User: How can a small protein grip a site that mixes a strand's hydrogen-bonding backbone with greasy, polar and charged side chains? The target is a MaoC family dehydratase from a Rhodospirillaceae bacterium: MPRLDRNLIGTVLEPVVAEVEKGEIRQFANAIGATDPIHTDLAAAQAAGYPNLVAPPTLVFCLAQRNAEPTKGLVKLGFDVAKLLHGEQHFEYFHPVCAGDTITLSTRIEDIYEKKGGLLEFMVQKTDAVNRDGTLCATMTAVVVQRHG

The starting minibinder is: MVDFKVKIKRKRRGGKSHPVVKLTIEARDPLGAETLEQLQLAIASNKEVNDAVDALMATSVKPED

Computed backbone of the complex, before any changes:
């Protein structure tokens, strides 16, 4: 099984651009059982100081995966995505995402490294979610693992 | 079945704080029946993460005027 290509550290994949809509937020919130009314009730969101419905925190994770990304980008770079296992997922949240926002999600290969004498290889993928105004709303880091055995 | 070990905390920077979440996948057999799509759905639908981040965002990270 080929090694992960460390020359690809720093590569930025094709970004995903998503327009966030009220219906999508309501549908997602209902599907995950979200309890805070800021996700489904416009008056509640506005009373809490938001301009529109607030996306549940993990909605941005789903936005980043539109159009078969990041898998499509990784396949184009030569990775065998079927051999990669998702080991960790990190989120940092800086600014809310609301209905009406346009979010650009850009994924970068942040690092590739080994452990256990090369038995385990790791790839770190970092995605930034940035709104139309240039505000960083969230960062998402995926740590994926390839086992050699 | 996918199990997660979830850590949720605040990270401070320059007098401001923001929510940070770490999910560690504790899947029993990662080569088993779970697909990438199933893992992604399990992450997206994690109620503990969504509720905790909502609570932390409500008390900490608002833009100044």
């Amino acid at each position: 099984m080929p090694r992960l290509d460390r020359n690809l550290i720093g590569t930025v994949l094709e970004p995903v651009v998503a327009e966030v809509e009220k219906g999508e937020i309501r549908q997602f919130a209902n599907a995950i059982g979200a309890t805070d009314p800021i996700h489904t009730d416009l008056a509640a969101a506005q009373a809490a100081g938001y301009p529109n419905l607030v996306a549940p925190p993990t909605l941005v994770f789903c936005l980043a995966q539109r159009n078969a990304e990041p898998t499509k980008g990784l396949v184009k770079l030569g990775f065998d995505v079927a051999k990669l296992l998702h080991g960790e997922q990190h989120f940092e949240y800086f600014h809310p995402v609301c209905a009406g926002d346009t979010i650009t999600l850009s994924t970068r290969i942040e690092d590739i490294y080994e452990k256990k004498g090369g038995l385990l290889e790791f790839m770190v993928q970092k995605t930034d979610a940035v709104n139309r105004d240039g505000t960083l709303c969230a960062t998402m880091t995926a740590v994926v693992v390839q086992r050699h055995g | 079945m996918v199990d997660f070990k979830v850590k949720i905390k605040r990270k401070r920077r320059g007098g401001k704080s923001h929510p940070v979440v770490k999910l560690t996948i504790e899947a029993r057999d990662p080569l088993g029946a779970e697909t990438l799509e199933q893992l992604q759905l399990a992450i997206a639908s994690n109620k503990e993460v969504n509720d905790a981040v909502d609570a932390l965002m409500a008390t900490s990270v608002k833009p100044e005027d």

Model: Its second strand pairs with the target's strand from G87 to Y93, while two helices cover the neighbouring surface. Every structure here, and every gain or loss of binding, is computed rather than measured. Substitutions are always in the binder, and each design is compared with the parent, the best so far.

User: In which direction do Q40R and D54N push binding?

Model: Sharply downward, as predicted. In the first helix, R40 keeps glutamine's contacts with target F61 and Q65, adding P70 and a hydrogen bond to T71. In the second, N54 still bonds to target H39 and removes a like charge near target D36. These apparent gains leave the loss unexplained.

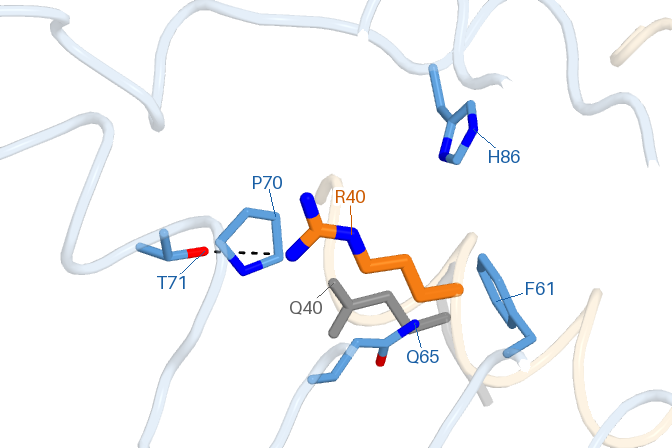
Q40R beside target F61, Q65, P70 and T71, with the old side chain gray, the new orange and the target blue. Throughout, dashed lines are the polar contacts of just the one model drawn; some don't hold up in repeat predictions, and the text doesn't count them.

User: Does the P19A, V53E variant hold the target as well?

Model: No, predicted binding is far weaker, with no reliable placement. The parent's strand residue P19 and helix residue V53 both rest against target Y93. Shrinking one and charging the other may spoil that nonpolar enclosure.

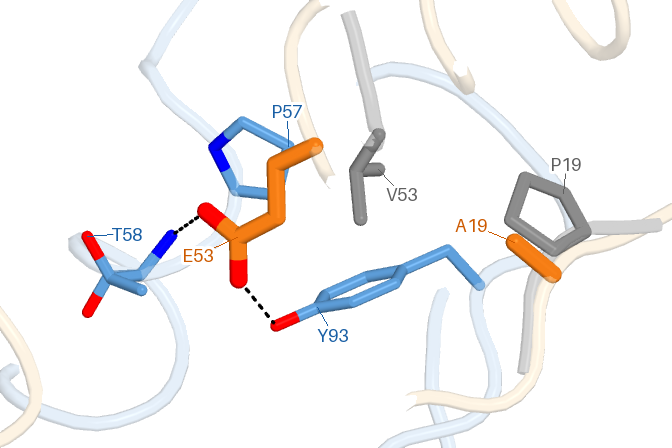
P19A and V53E near target P57, T58 and Y93.

User: What's the verdict on I25G with K62Q?

Model: Unfavourable, with weaker predicted binding. I25 lies against target H86 and G87 and pairs with G87's backbone; flexible glycine only grazes G87. Loop position 62 has little contact either way, so a loosened strand seems likelier.

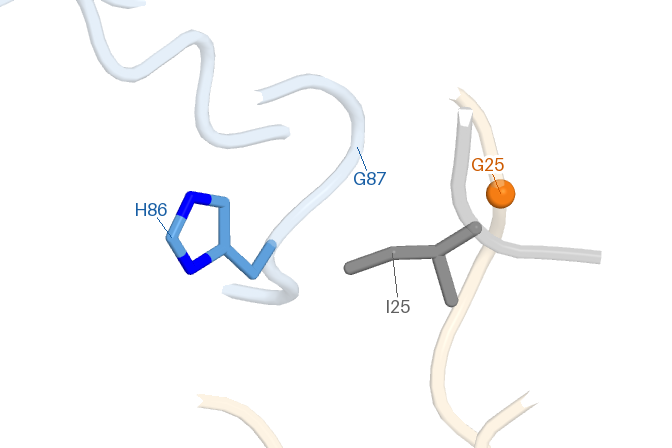
I25G beside target H86 and G87.

User: What affinity change is expected for L23V with Q40V?

Model: A large decrease. On the strand, V23 keeps the backbone bond to target Q89 but loses leucine's reach to F91. V40 still meets target F61 and Q65, which casts suspicion on the shorter residue at 23.

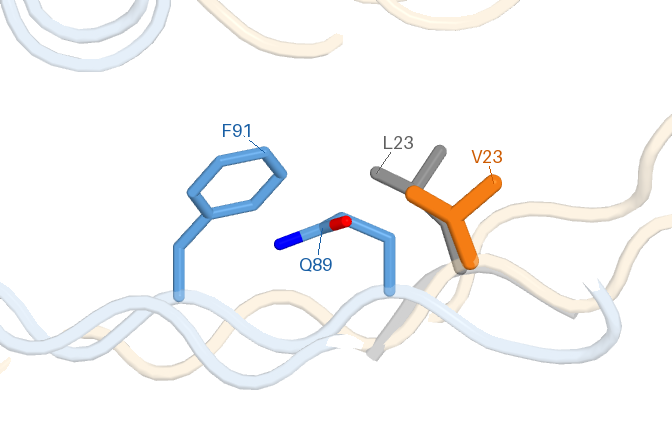
L23V beside target Q89 and F91.

User: Which way do L39M and D51L move binding?

Model: Downward, in the prediction. In the first helix, M39 rests on target H86, which leucine only brushes; position 51 skims target T35 either way. Binder M57 gains target P96 while binder N50 loses I32, leaving no clear cause.

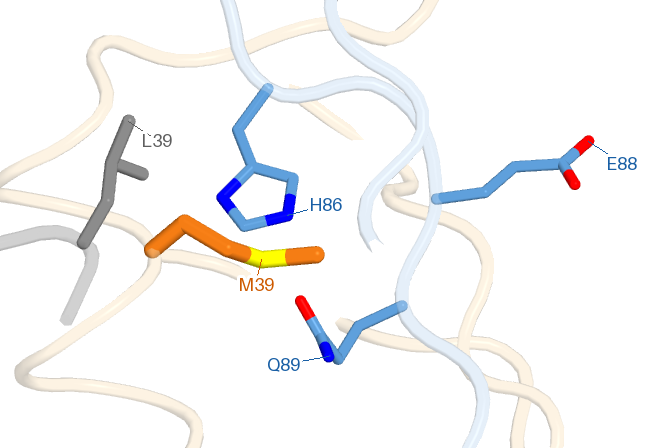
L39M near target H86, E88 and Q89.

User: Does D29E with L39I hold on as well?

Model: Yes, and it is predicted to bind better, so it becomes the parent. I39 settles against target H86, while loop position 29 has no lasting contact before or after. Isoleucine's branched shape may suit the spot, but methionine reaches H86 too, so contact alone is no explanation, and neither substitution is isolated.

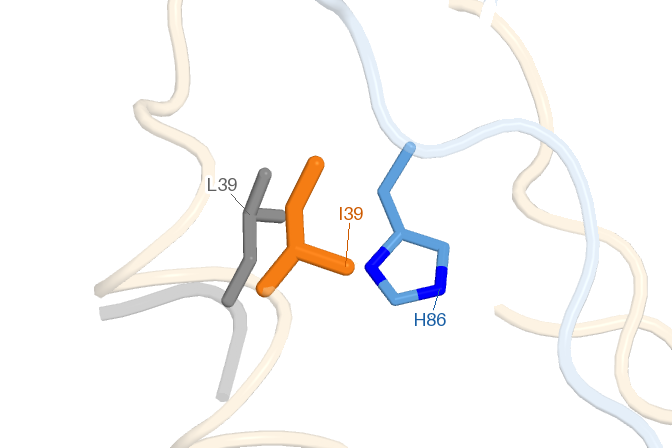
L39I beside target H86.

User: How do H18K and A44S fare?

Model: Very unfavourably: the predicted complex has no dependable arrangement. The parent's H18 lies across target E92 and F94, and A44, in the first helix, nestles against target F28. Losing the ring or putting a hydroxyl against phenylalanine could each be costly.

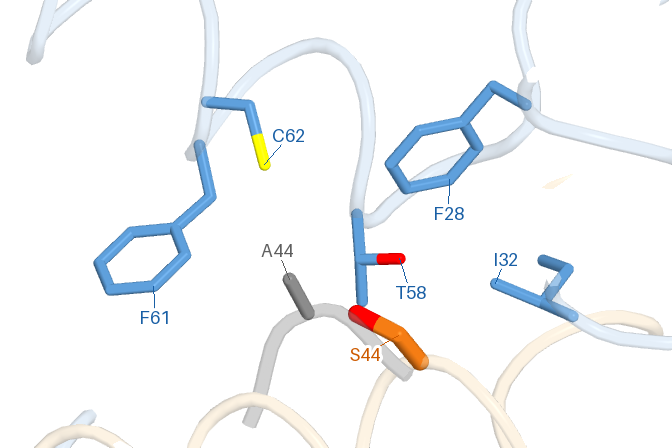
A44S, laid onto the parent's pose, near target F28, I32 and T58.

User: What is expected of affinity with L23Q and D54L?

Model: A steep decrease. Q23 keeps its backbone bond but loses side-chain packing against target Q89 and F91. L54 trades the hydrogen bond to target H39 for contact with I38 and P57. Both polarity swaps plausibly mismatch their surroundings.

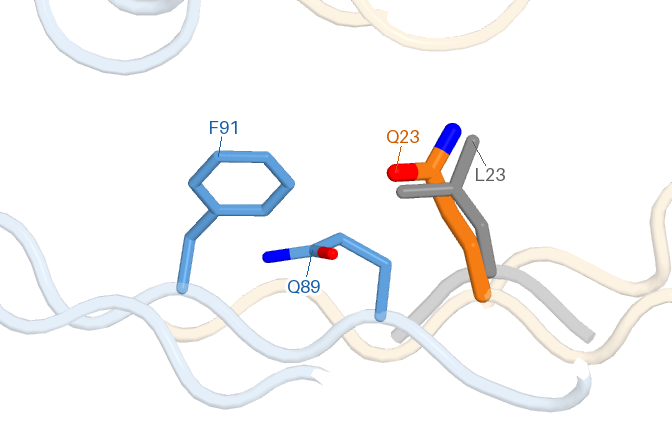
L23Q beside target Q89 and F91.

User: Where do V21Y and V49P send binding?

Model: Far downward, with no convincing predicted pose. The parent's V21 pairs with target F91 and packs against it, while V49 hardly reaches target T58. Tyrosine may crowd the strand, and proline, lacking a backbone NH, may disturb the second helix.

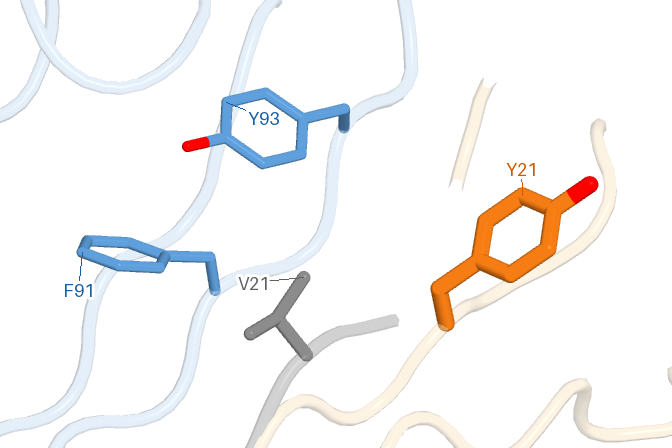
V21Y, laid onto the parent's pose, near target F91 and Y93.

User: Does the current parent hold on as well with L23V and Q40V?

Model: No, its predicted grip is much weaker. V23 again loses target F91, and V40 adding target Q65 to its F61 contact evidently does not compensate.

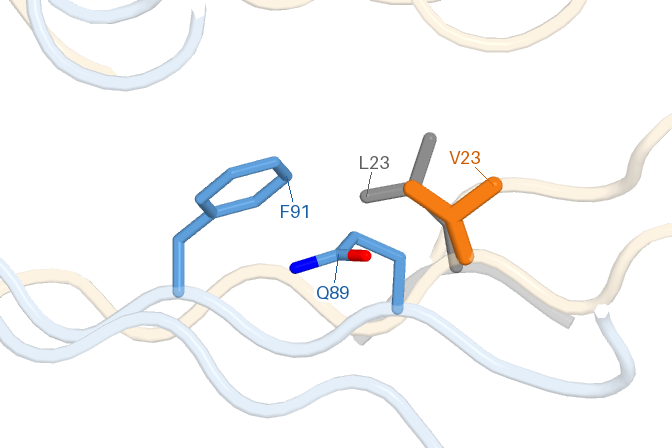
L23V against target Q89 and F91.

User: What's the verdict on H18M with T24H?

Model: Strongly unfavourable for predicted binding. M18 keeps target F94 but loses E92. Along the same strand, H24 hydrogen-bonds to target H90, where threonine only skims G87 and E88. Histidine at 18 may be worth more than that new bond.

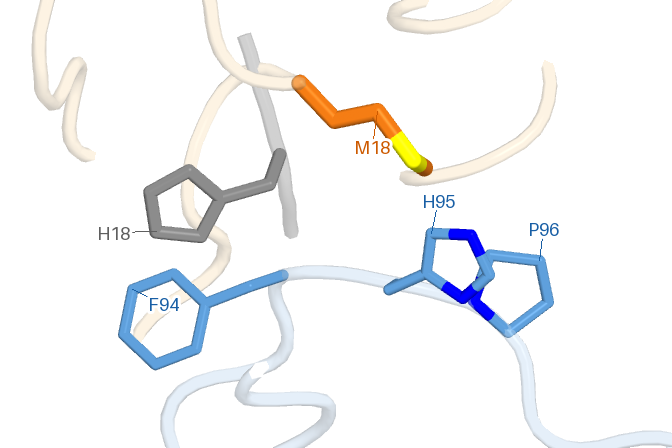
H18M near target F94, H95 and P96, with the old binder laid onto the new pose.

User: What affinity change should L36F with N50Q bring?

Model: A large predicted decrease. In the first helix, F36 keeps target H86 but exchanges L84 and L85 for V144. In the second, Q50 retains only target I32, losing P57 and asparagine's hydrogen bonds to T58's side chain and backbone. One extra carbon probably misplaces the amide.

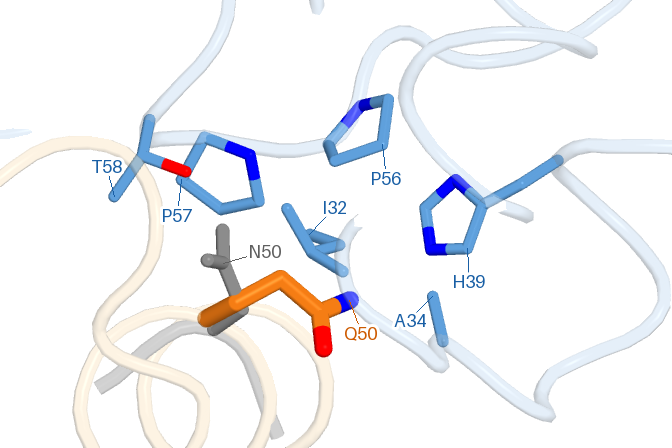
N50Q near target I32, P57 and T58.

User: In which direction do L36H and Q40V push binding?

Model: Nowhere much in the prediction, so the parent stays. H36 swaps leucine's packing on target L84 through H86 for a hydrogen bond to target Q65, and binder L31 gains a backbone bond to L84. V40 meets target F61 and Q65. Its tolerance here further implicates L23V in the earlier losses.

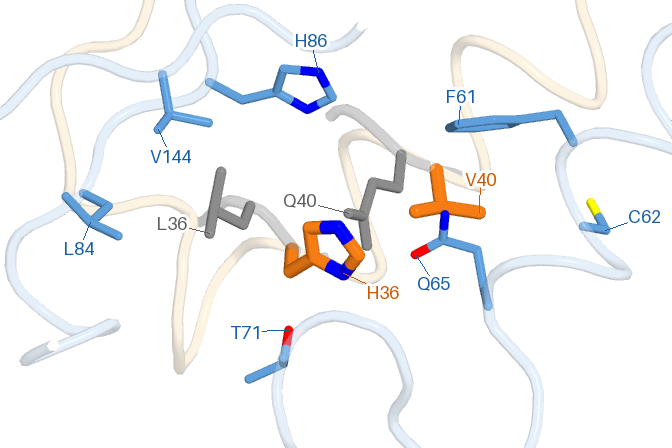
L36H and Q40V near target F61, Q65, L84 and H86.

User: Does V21Y with L23N hold on as well?

Model: No, far less well by prediction. Y21 preserves valine's pairing and packing with target F91, but N23 retains only the backbone bond to target Q89. Binder K22 gains a salt bridge to target E88, apparently too little to replace leucine's packing.

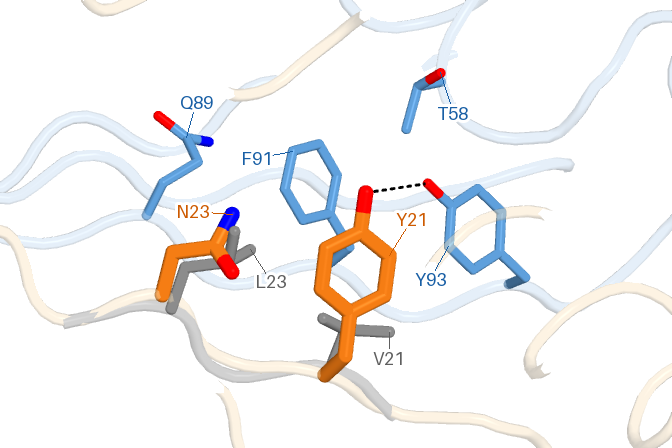
V21Y and L23N beside target Q89, F91 and Y93.

User: How do P19D and I25L come out?

Model: Unfavourably, with much weaker predicted binding. D19 loses the backbone bond and most contact with target Y93, and L25 loses the bond to target G87. Both ends of the pairing loosen; isoleucine may favour the strand shape more than leucine or glycine does.

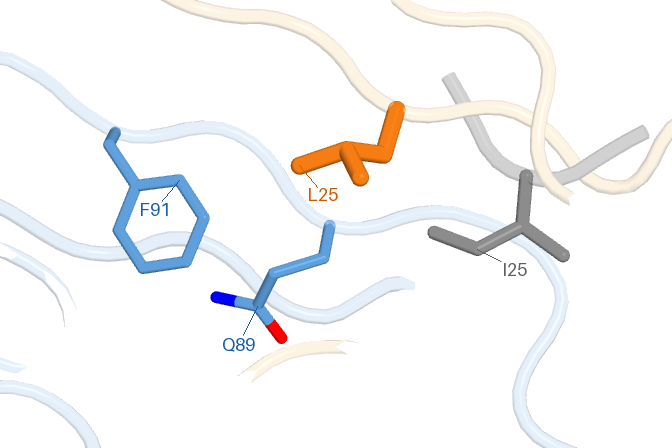
I25L near target Q89 and F91, with the old binder laid onto the new pose.

User: What is the expected affinity change for H18A with D54N?

Model: A large decrease. Like methionine, A18 keeps target F94 and loses E92. N54 still hydrogen-bonds to target H39, with its packing shifted to P57. Either could be responsible, since both designs containing D54N fall steeply.

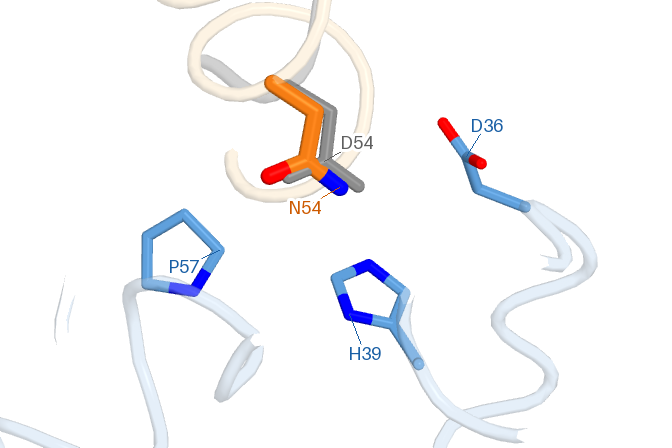
D54N near target D36, H39 and P57.

User: Which way do Q40Y and D65Q take binding?

Model: Predicted binding stays about level, and the parent is kept. Y40 extends glutamine's contact with target F61 to Q65 and H86, while the binder's last residue has no persistent contact in either form. More contact need not help.

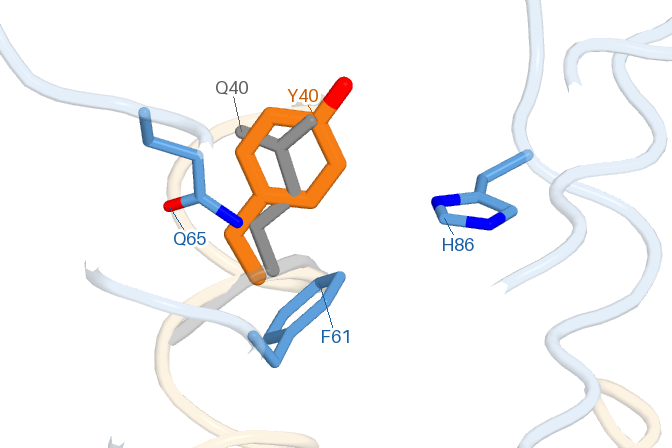
Q40Y beside target F61, Q65 and H86.

User: Does L36N with V61K hold the target as well?

Model: Yes, and predicted binding improves, so both carry forward. N36 replaces leucine's packing with hydrogen bonds to the backbone of target L84 and H86. At the second helix's end, K61 bonds to target A48's backbone and leans on Y50, where valine makes no sustained contact. Both plausibly satisfy exposed backbone groups, though their shares are unknown.

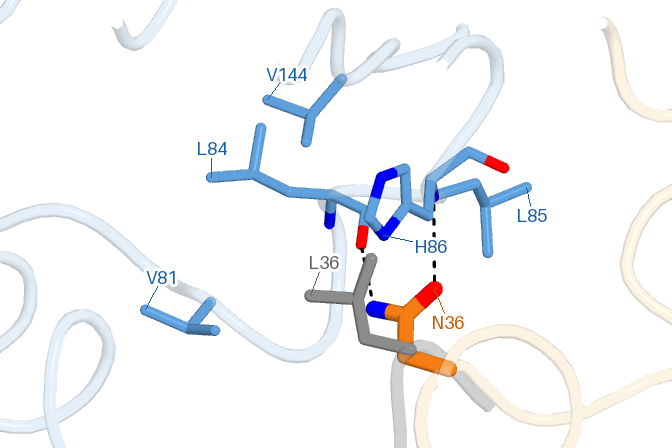
L36N beside target L84, L85 and H86.

User: Which design is best overall, and what does this target want?

Model: That one, predicted to bind better than the start, with D29E, L36N, L39I and V61K: MVDFKVKIKRKRRGGKSHPVVKLTIEAREPLGAETNEQIQLAIASNKEVNDAVDALMATSKKPED

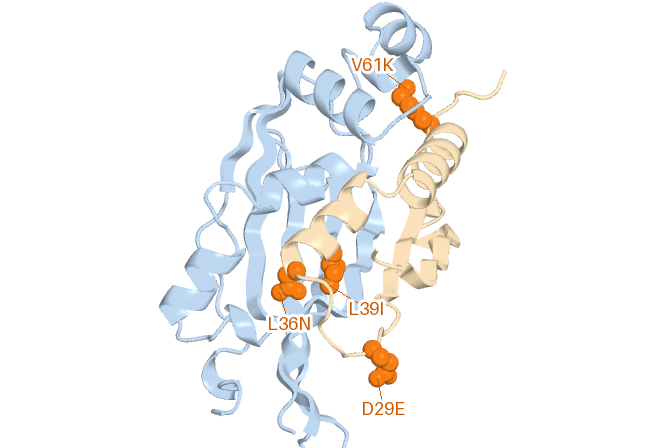
The final complex, with the target pale blue, the binder pale orange and the changed side chains as orange spheres.

The predictions favour a strand paired through binder P19, V21, L23 and I25 to target Y93, F91, Q89 and G87. Keep leucine's nonpolar reach to F91, isoleucine at 25, and H18 against target E92 and F94.

In the helices, they favour small A44 against target F28, nonpolar I43 and V53 against target F91 and Y93 respectively, and I39 on target H86. Short polar side chains suit 50 and 54, bonding to target T58 and H39; keep D54 despite the nearby like charge. N36 and K61 add bonds to the target's backbone, while position 40 can tolerate valine or tyrosine.

Avoid shorter or polar residues at 23, a longer amide at 50, charge beside target Y93 and proline in the second helix. Because substitutions come in pairs, these preferences remain inferences.